User: A lone tyrosine sits among the strands, helices and loops of a binding site on Haemophilus influenzae large ribosomal subunit protein bL25. I have a 94-residue minibinder design for this site.

Target: MAFKFNAEVRTAQGKGASRRLRHNGQIPAIVYGGSEEPVSIILNHDELNNAQAHESFYSEVITLVIGGKEVAVKVQAMQRHPFKPKLVHIDFKRA

Starting binder: SLERVFEEVKREVARLLREAGFTKHAEKKAELVLFFMNDMVEVVGDVVERRLVEEAVRKLDAFQDRPMSEGLKRRLRRPLSRFFREVVRDLRSQ

Co-folded model of the target and the binder:
């Protein structure tokens, strides 16, 4: 299965920013690795939650579209809410 | 304030990374791990300090091209614990 997600660069804005993005159905993630600067992004929660139910999500190369540019990554880490069926945070490493 | 502590801890984490030879994007990596810690405390709530600080150190290690030494990992715990406590203090004052 080919995974491709649209992402926005996350801007760090004041107290409560994490709660606000989650109210909008979004989750934070980080993209790092390679020589380029790490970047903080936001993704649609339900899209990622549905995709992560597939085993191949954790083994295959994923395409992130960040600012209109395609970035090849693999999932490096996933933090889930301990009591709710929610994703909290994702790490992607550039492939 | 949380903002002041954020900036001070970011600079201290970046400094420790650079002193140990991890110079690529040190300040940005420090910033991102602090955002991660804040995200976890805000969403999960009842987060155990030692576990989150250890996870933050592991994330910083994962950001690097080579493993960090155990000495560097130990030194990183103090500023990260300081940040954790300030986030919790800030949430409780709301």
């Amino acid at each position: 299965m080919a995974f491709k997600f649209n992402a926005e660069v996350r801007t760090a804005q004041g107290k409560g920013a994490s709660r606000r993005l989650r109210h909008n159905g979004q989750i934070p993630a980080i993209v790092y690795g390679g020589s380029e600067e790490p970047v903080s992004i936001i993704l649609n929660h339900d899209e990622l939650n549905n995709a992560q139910a597939h085993e191949s999500f954790y083994s295959e190369v994923i395409t992130l579209v960040i600012g209109g540019k395609e970035v090849a990554v693999k999932v490096q880490a996933m933090q889930r809410h301990p009591f709710k069926p929610k994703l909290v945070h994702i790490d992607f490493k550039r492939a | 304030s949380l903002e002041r502590v954020f900036e001070e801890v970011k600079r201290e984490v970046a400094r420790l990374l650079r002193e140990a030879g991890f110079t690529k994007h040190a300040e940005k990596k420090a910033e991102l791990v602090l955002f991660f810690m804040n995200d976890m405390v805000e969403v999960v709530g009842d987060v155990v300090e030692r576990r989150l600080v250890e996870e933050a150190v592991r994330k910083l290690d994962a950001f690097q091209d080579r493993p960090m030494s155990e000495g560097l990992k130990r030194r990183l715990r103090r500023p990260l614990s300081r940040f954790f406590r300030e986030v919790v203090r800030d949430l409780r004052s709301q």

Reply: Every structure and outcome here is predicted, and none is measured.

User: In binder helix 2, F36 rests against target Q79 and H89. Tell me plainly whether F36K helps or harms binding.

Reply: It harms predicted binding. The lysine keeps target H89 and forms a salt bridge with D91, but leaves Q79. Binder L32 also loses target I30, and binder E55 its hydrogen bond to Q79. A charge pair probably cannot replace the ring's packing, so F36 stays.

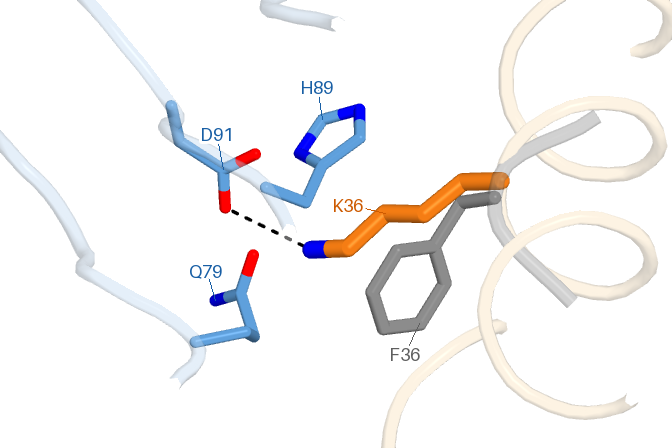
F36K beside target Q79, H89 and D91, with the old side chain gray, the new one orange and target residues blue. In every panel, a dashed line is a polar contact in that particular model; the discussion ignores those that don't recur across predictions.

User: Binder loop residue H25 hydrogen-bonds to the target's S35 backbone and lies along E36, E37 and P38. With H25Y, would binding get stronger?

Reply: Yes, it is predicted to strengthen. Tyrosine makes the same contacts, so they don't explain the gain, though its larger ring may cover this target loop more fully. H25Y joins the best design so far, on which each step builds.

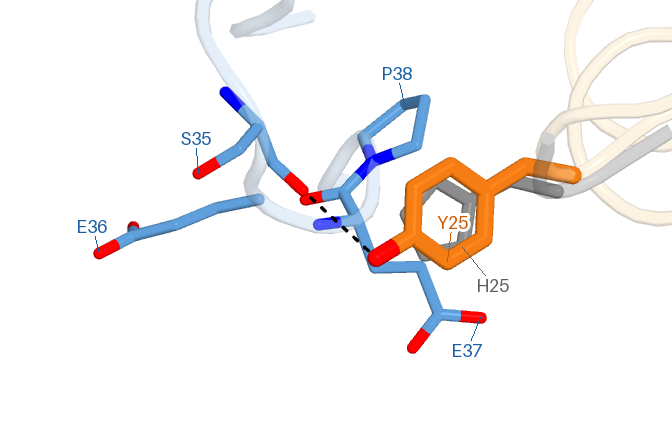
H25Y with target S35, E36, E37 and P38.

User: In helix 2, N38 grazes target G14 and S18, while binder V43 meets target S18, R22 and V88. I'm planning N38A with V43N. What happens to binding?

Reply: Predicted binding stays put. A38 has no lasting contact, and N43 leaves target V88 but hydrogen-bonds to S18 and R22. The polar bonds may offset the lost packing. Neither mutation is kept.

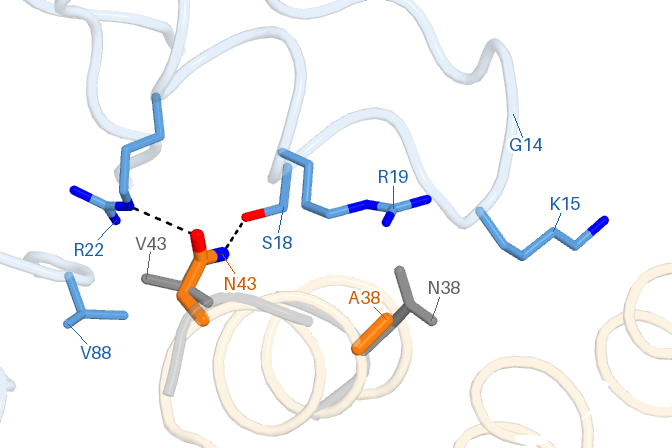
N38A and V43N near target G14, S18, R22 and V88.

User: F63, in binder helix 3, leans on target I30 and the site's tyrosine, Y32. With F63Y, is binding tightened or loosened?

Reply: Seemingly neither, as modelled. The ring keeps both partners, and its hydroxyl appears to add little. Binder K59 and Q94 gain hydrogen bonds to target Q79 and R19, respectively, without evident benefit. The mutation is set aside.

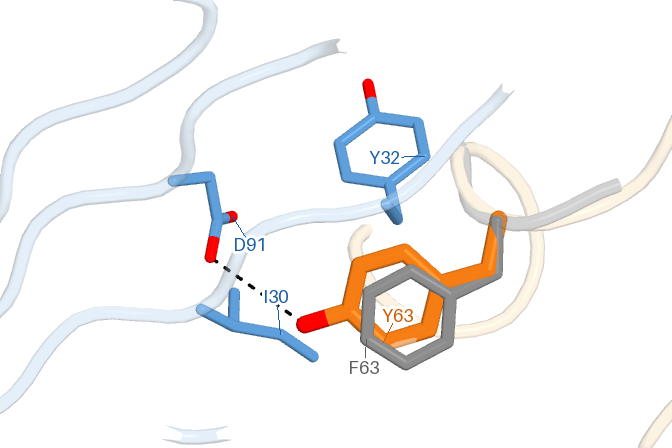
F63Y with target I30, Y32 and D91.

User: D39 in helix 2 forms a salt bridge with target R10, hydrogen-bonds to S18 and touches P28. The binder's terminal Q94 contacts target K15. Is D39A with Q94W worth pursuing?

Reply: No, it is predicted to bind worse. A39 loses both polar interactions and only brushes target S18, P28 and V88, while W94 finds no stable partner. Either loss could be responsible, and both mutations are dropped.

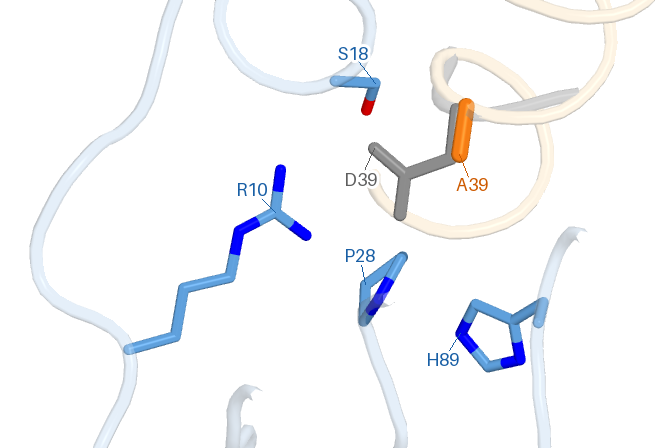
D39A with target R10, S18, P28 and H89.

User: Binder Y25 holds the target's S35 backbone and covers E36 through P38. Suppose Y25M were introduced. What would happen?

Reply: Binding would be expected to weaken. Methionine touches only target E37, which binder K28 now releases, and the backbone hydrogen bond disappears. Histidine and tyrosine each offer a flat ring with a hydrogen-bonding group, which probably suits this loop. Y25 stays.

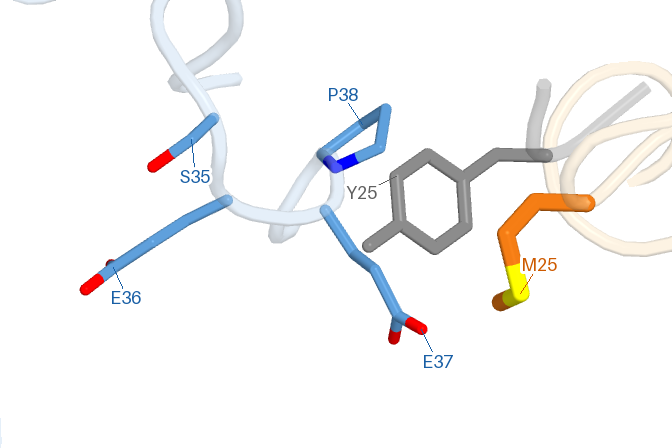
Y25M with target S35, E36, E37 and P38.

User: Binder K29 touches target P38, and binder F36 sits on target Q79 and H89. Do K29V and F36S together help or harm?

Reply: They harm computed binding. V29 hardly reaches P38, and S36 hydrogen-bonds to H89 but loses Q79. Binder F63 gains target P38, yet binder L32 loses some packing, and binder E42 and E55 lose hydrogen bonds. Removing the ring is a plausible cause, as with F36K, but this step doesn't isolate it. Neither is kept.

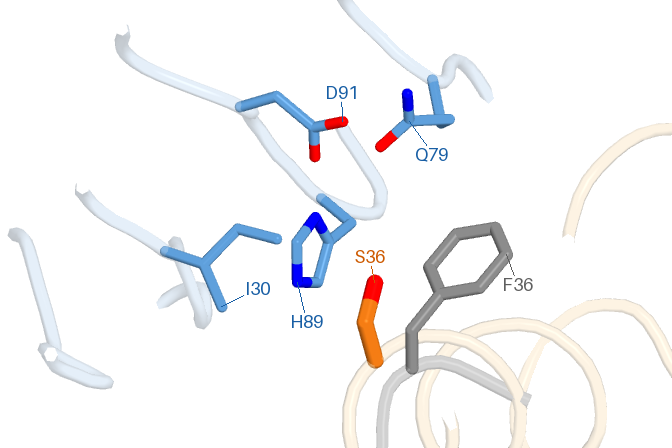
F36S with target I30, Q79, H89 and D91.

User: E42 in helix 2 lies against target G16 and S18, bonding to their backbones, and binder K29 still meets target P38. Would K29A with E42R strengthen binding?

Reply: No, predicted binding stays about the same. A29 loses its contact, while R42 lies against target K15 and S18 without those backbone bonds. Both positions may be tolerant, or new contacts, such as binder V44 with target V88, may compensate. The pair is left behind.

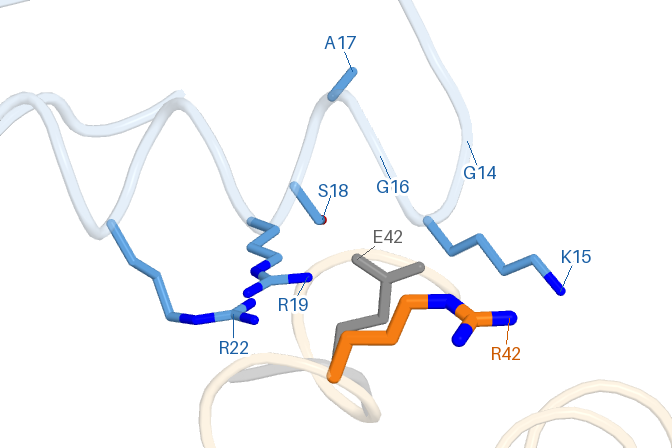
E42R near target K15, G16, S18 and R19.

User: I'm planning D39S, replacing the aspartate that engages target R10, S18 and P28. What happens to binding?

Reply: It holds steady in the prediction. Serine keeps only the hydrogen bond to S18, so the salt bridge seems dispensable. Alanine cannot make that hydrogen bond, which might explain the earlier decline, although Q94W clouds the comparison. D39 remains.

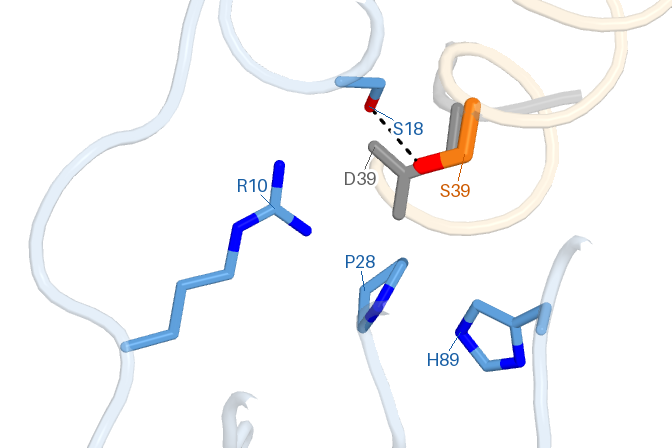
D39S with target R10, S18, P28 and H89.

User: In helix 2, F35 rests on target Q13, and its neighbour F36 on target Q79 and H89. With F35K and F36S, is binding tightened or loosened?

Reply: Greatly loosened, by the look of the prediction. K35 hydrogen-bonds to Q13, and S36 keeps only H89. Binder Y25 and E42 lose hydrogen bonds to the target backbone, and binder L32 leaves target I30. Losing adjacent rings may unsettle how the helix sits. Neither mutation is carried forward.

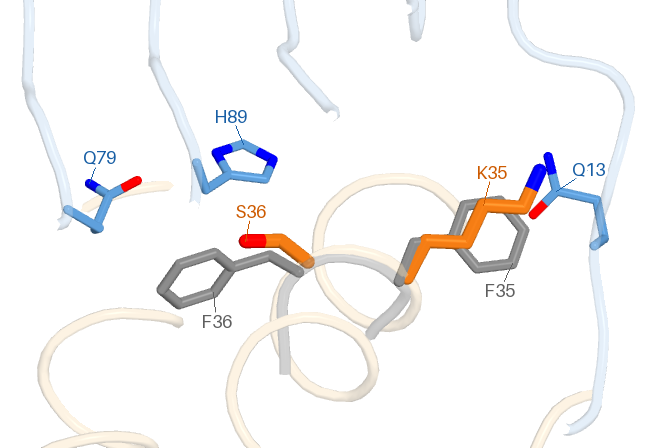
F35K and F36S with target Q13, Q79 and H89.

User: M40 in helix 2 contacts target Q79 and V88, while binder E42 bonds to the target backbone at G16 and S18. Is M40Y with E42L worth pursuing?

Reply: Yes, it is predicted to bind better. Y40 keeps the same partners, L42 trades the backbone bonds for packing against target K15, and binder K59 gains a hydrogen bond to Q79. The ring may fill more space, and leucine may suit the hydrocarbon stem of K15, but their effects can't be separated. Both enter the best design so far.

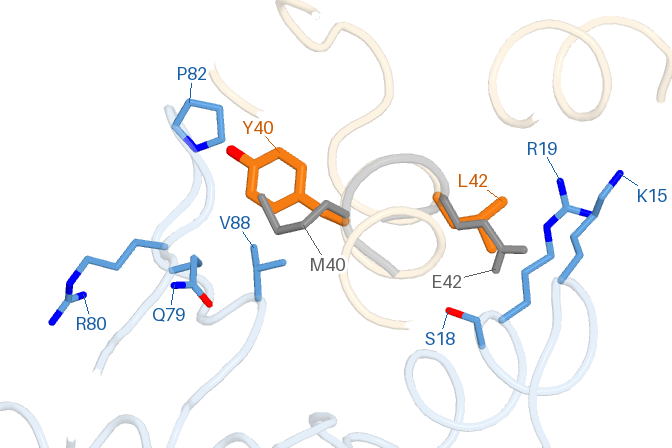
M40Y and E42L near target K15, S18, Q79 and V88.

User: Suppose F63M replaced the binder ring lying on target I30 and Y32. What would happen?

Reply: Modelled binding would likely improve. M63 touches only Y32, while binder K59 takes up I30. A flexible chain may let helix 3 settle better than either phenylalanine or tyrosine does. F63M is carried forward.

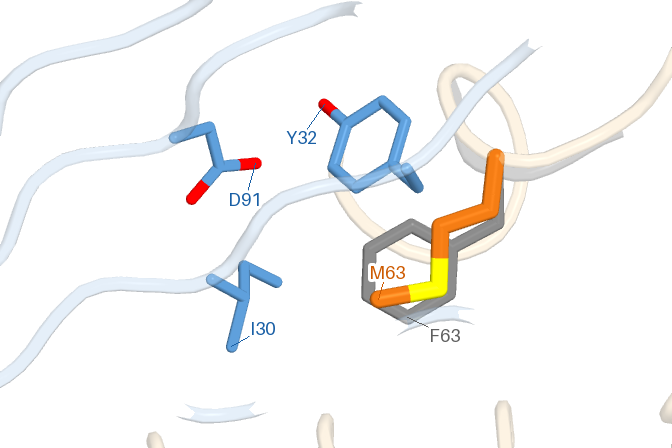
F63M with target I30, Y32 and D91.

User: K28 in helix 2 lies against target E37. Tell me plainly whether K28R helps or harms.

Reply: Neither, really, in the prediction. Arginine keeps E37 and adds a hydrogen bond to the target's P38 backbone, which may merely replace a bond to water. K28 stays.

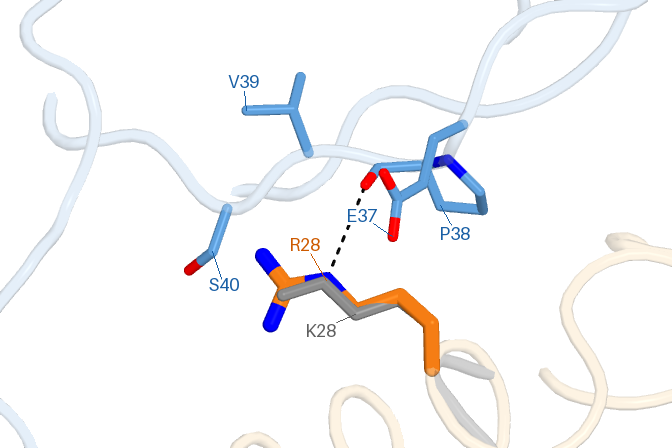
K28R with target E37, P38, V39 and S40.

User: In helix 3, K59 touches target I30, hydrogen-bonds to Q79 and forms a salt bridge with D91. Binder A62 meets target Y32. Would K59N with A62D strengthen binding?

Reply: No, it is expected to weaken instead. N59 has just a hydrogen bond to D91. D62 touches target Y32 and Q76 but brings its negative charge close to D91. Lost contacts and repulsion could both contribute, despite a new salt bridge from binder R58 to D91. Both mutations are dropped.

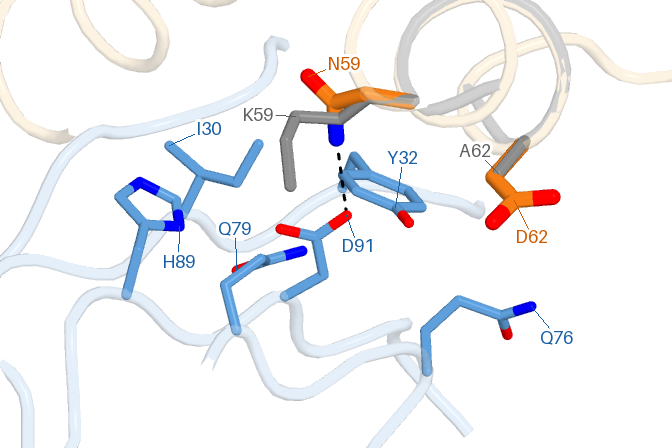
K59N and A62D near target I30, Y32, Q76, Q79 and D91.

User: Binder F35 contacts target Q13, and binder L42 contacts target K15. I'm planning F35G with L42F. What happens?

Reply: Computed binding stays put. G35 scarcely reaches Q13, F42 spreads over target K15, S18 and R19, and binder L32 gains target V39. Gains may balance losses, or neither mutation may matter much. The best design so far is unchanged.

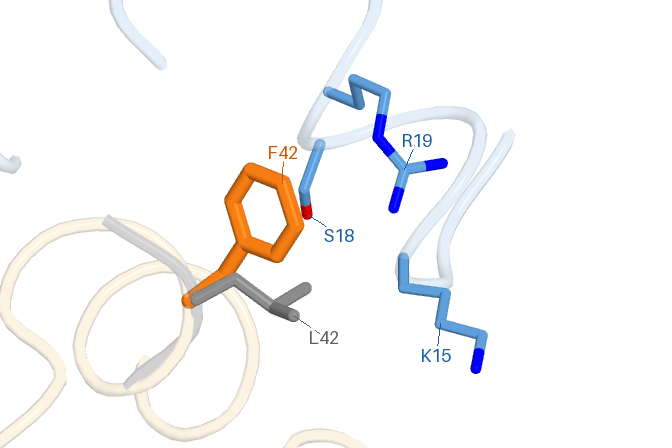
L42F with target K15, S18 and R19.

User: V44 in helix 2 sits against target P82. With V44T, is binding tightened or loosened?

Reply: Loosened, going by the prediction. Threonine touches target H81 as well as P82, but swaps a methyl for a hydroxyl that finds no hydrogen bond on the target. The proline ring probably favors a nonpolar neighbour, and V44 stays.

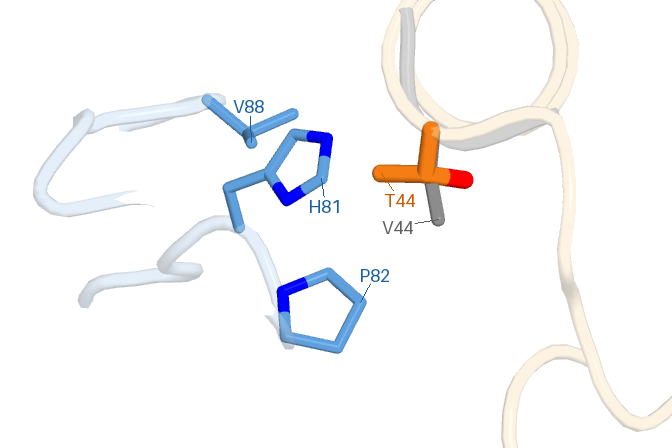
V44T with target H81, P82 and V88.

User: Which design comes out best overall?

Reply: The one carrying H25Y, M40Y, E42L and F63M, which is predicted to bind far better than the start, with a confidently modelled interface.

Its sequence: SLERVFEEVKREVARLLREAGFTKYAEKKAELVLFFMNDYVLVVGDVVERRLVEEAVRKLDAMQDRPMSEGLKRRLRRPLSRFFREVVRDLRSQ

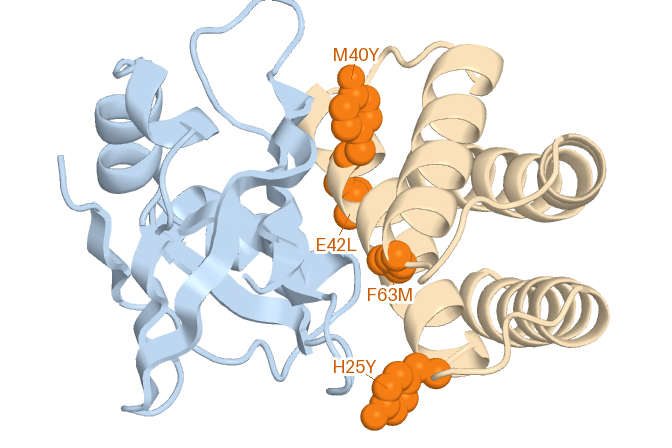
The whole final complex, with the target pale blue, the binder pale orange and side chains that differ from the start as orange spheres.

User: What does this target want from a binder?

Reply: The predictions favor a largely nonpolar face on helix 2, with L32 against target I30 and P38, an aromatic F36 over target Q79 and H89, and V44 beside target P82. Binder Y40 and L42 are favored as a pair. At binder position 25, they favor a ring that can hydrogen-bond to the target loop, with tyrosine the best tried. In helix 3, they favor flexible M63 against target Y32, alongside small A62 and a long, positive K59 reaching target D91.

Binder position 39 accepts aspartate or serine, both bonding to target S18, and position 28 accepts lysine or arginine. Positions 29, 35, 38, 42 and 43 tolerate some changes, though only paired mutations show this.

The predictions argue against lysine at 36, and probably serine too, especially with F35K. They also disfavor methionine at 25, threonine at 44, D39A with Q94W, and losing K59 while placing an acid near target D91. An added hydrogen bond or salt bridge is no assurance of better predicted binding, particularly when it costs packing.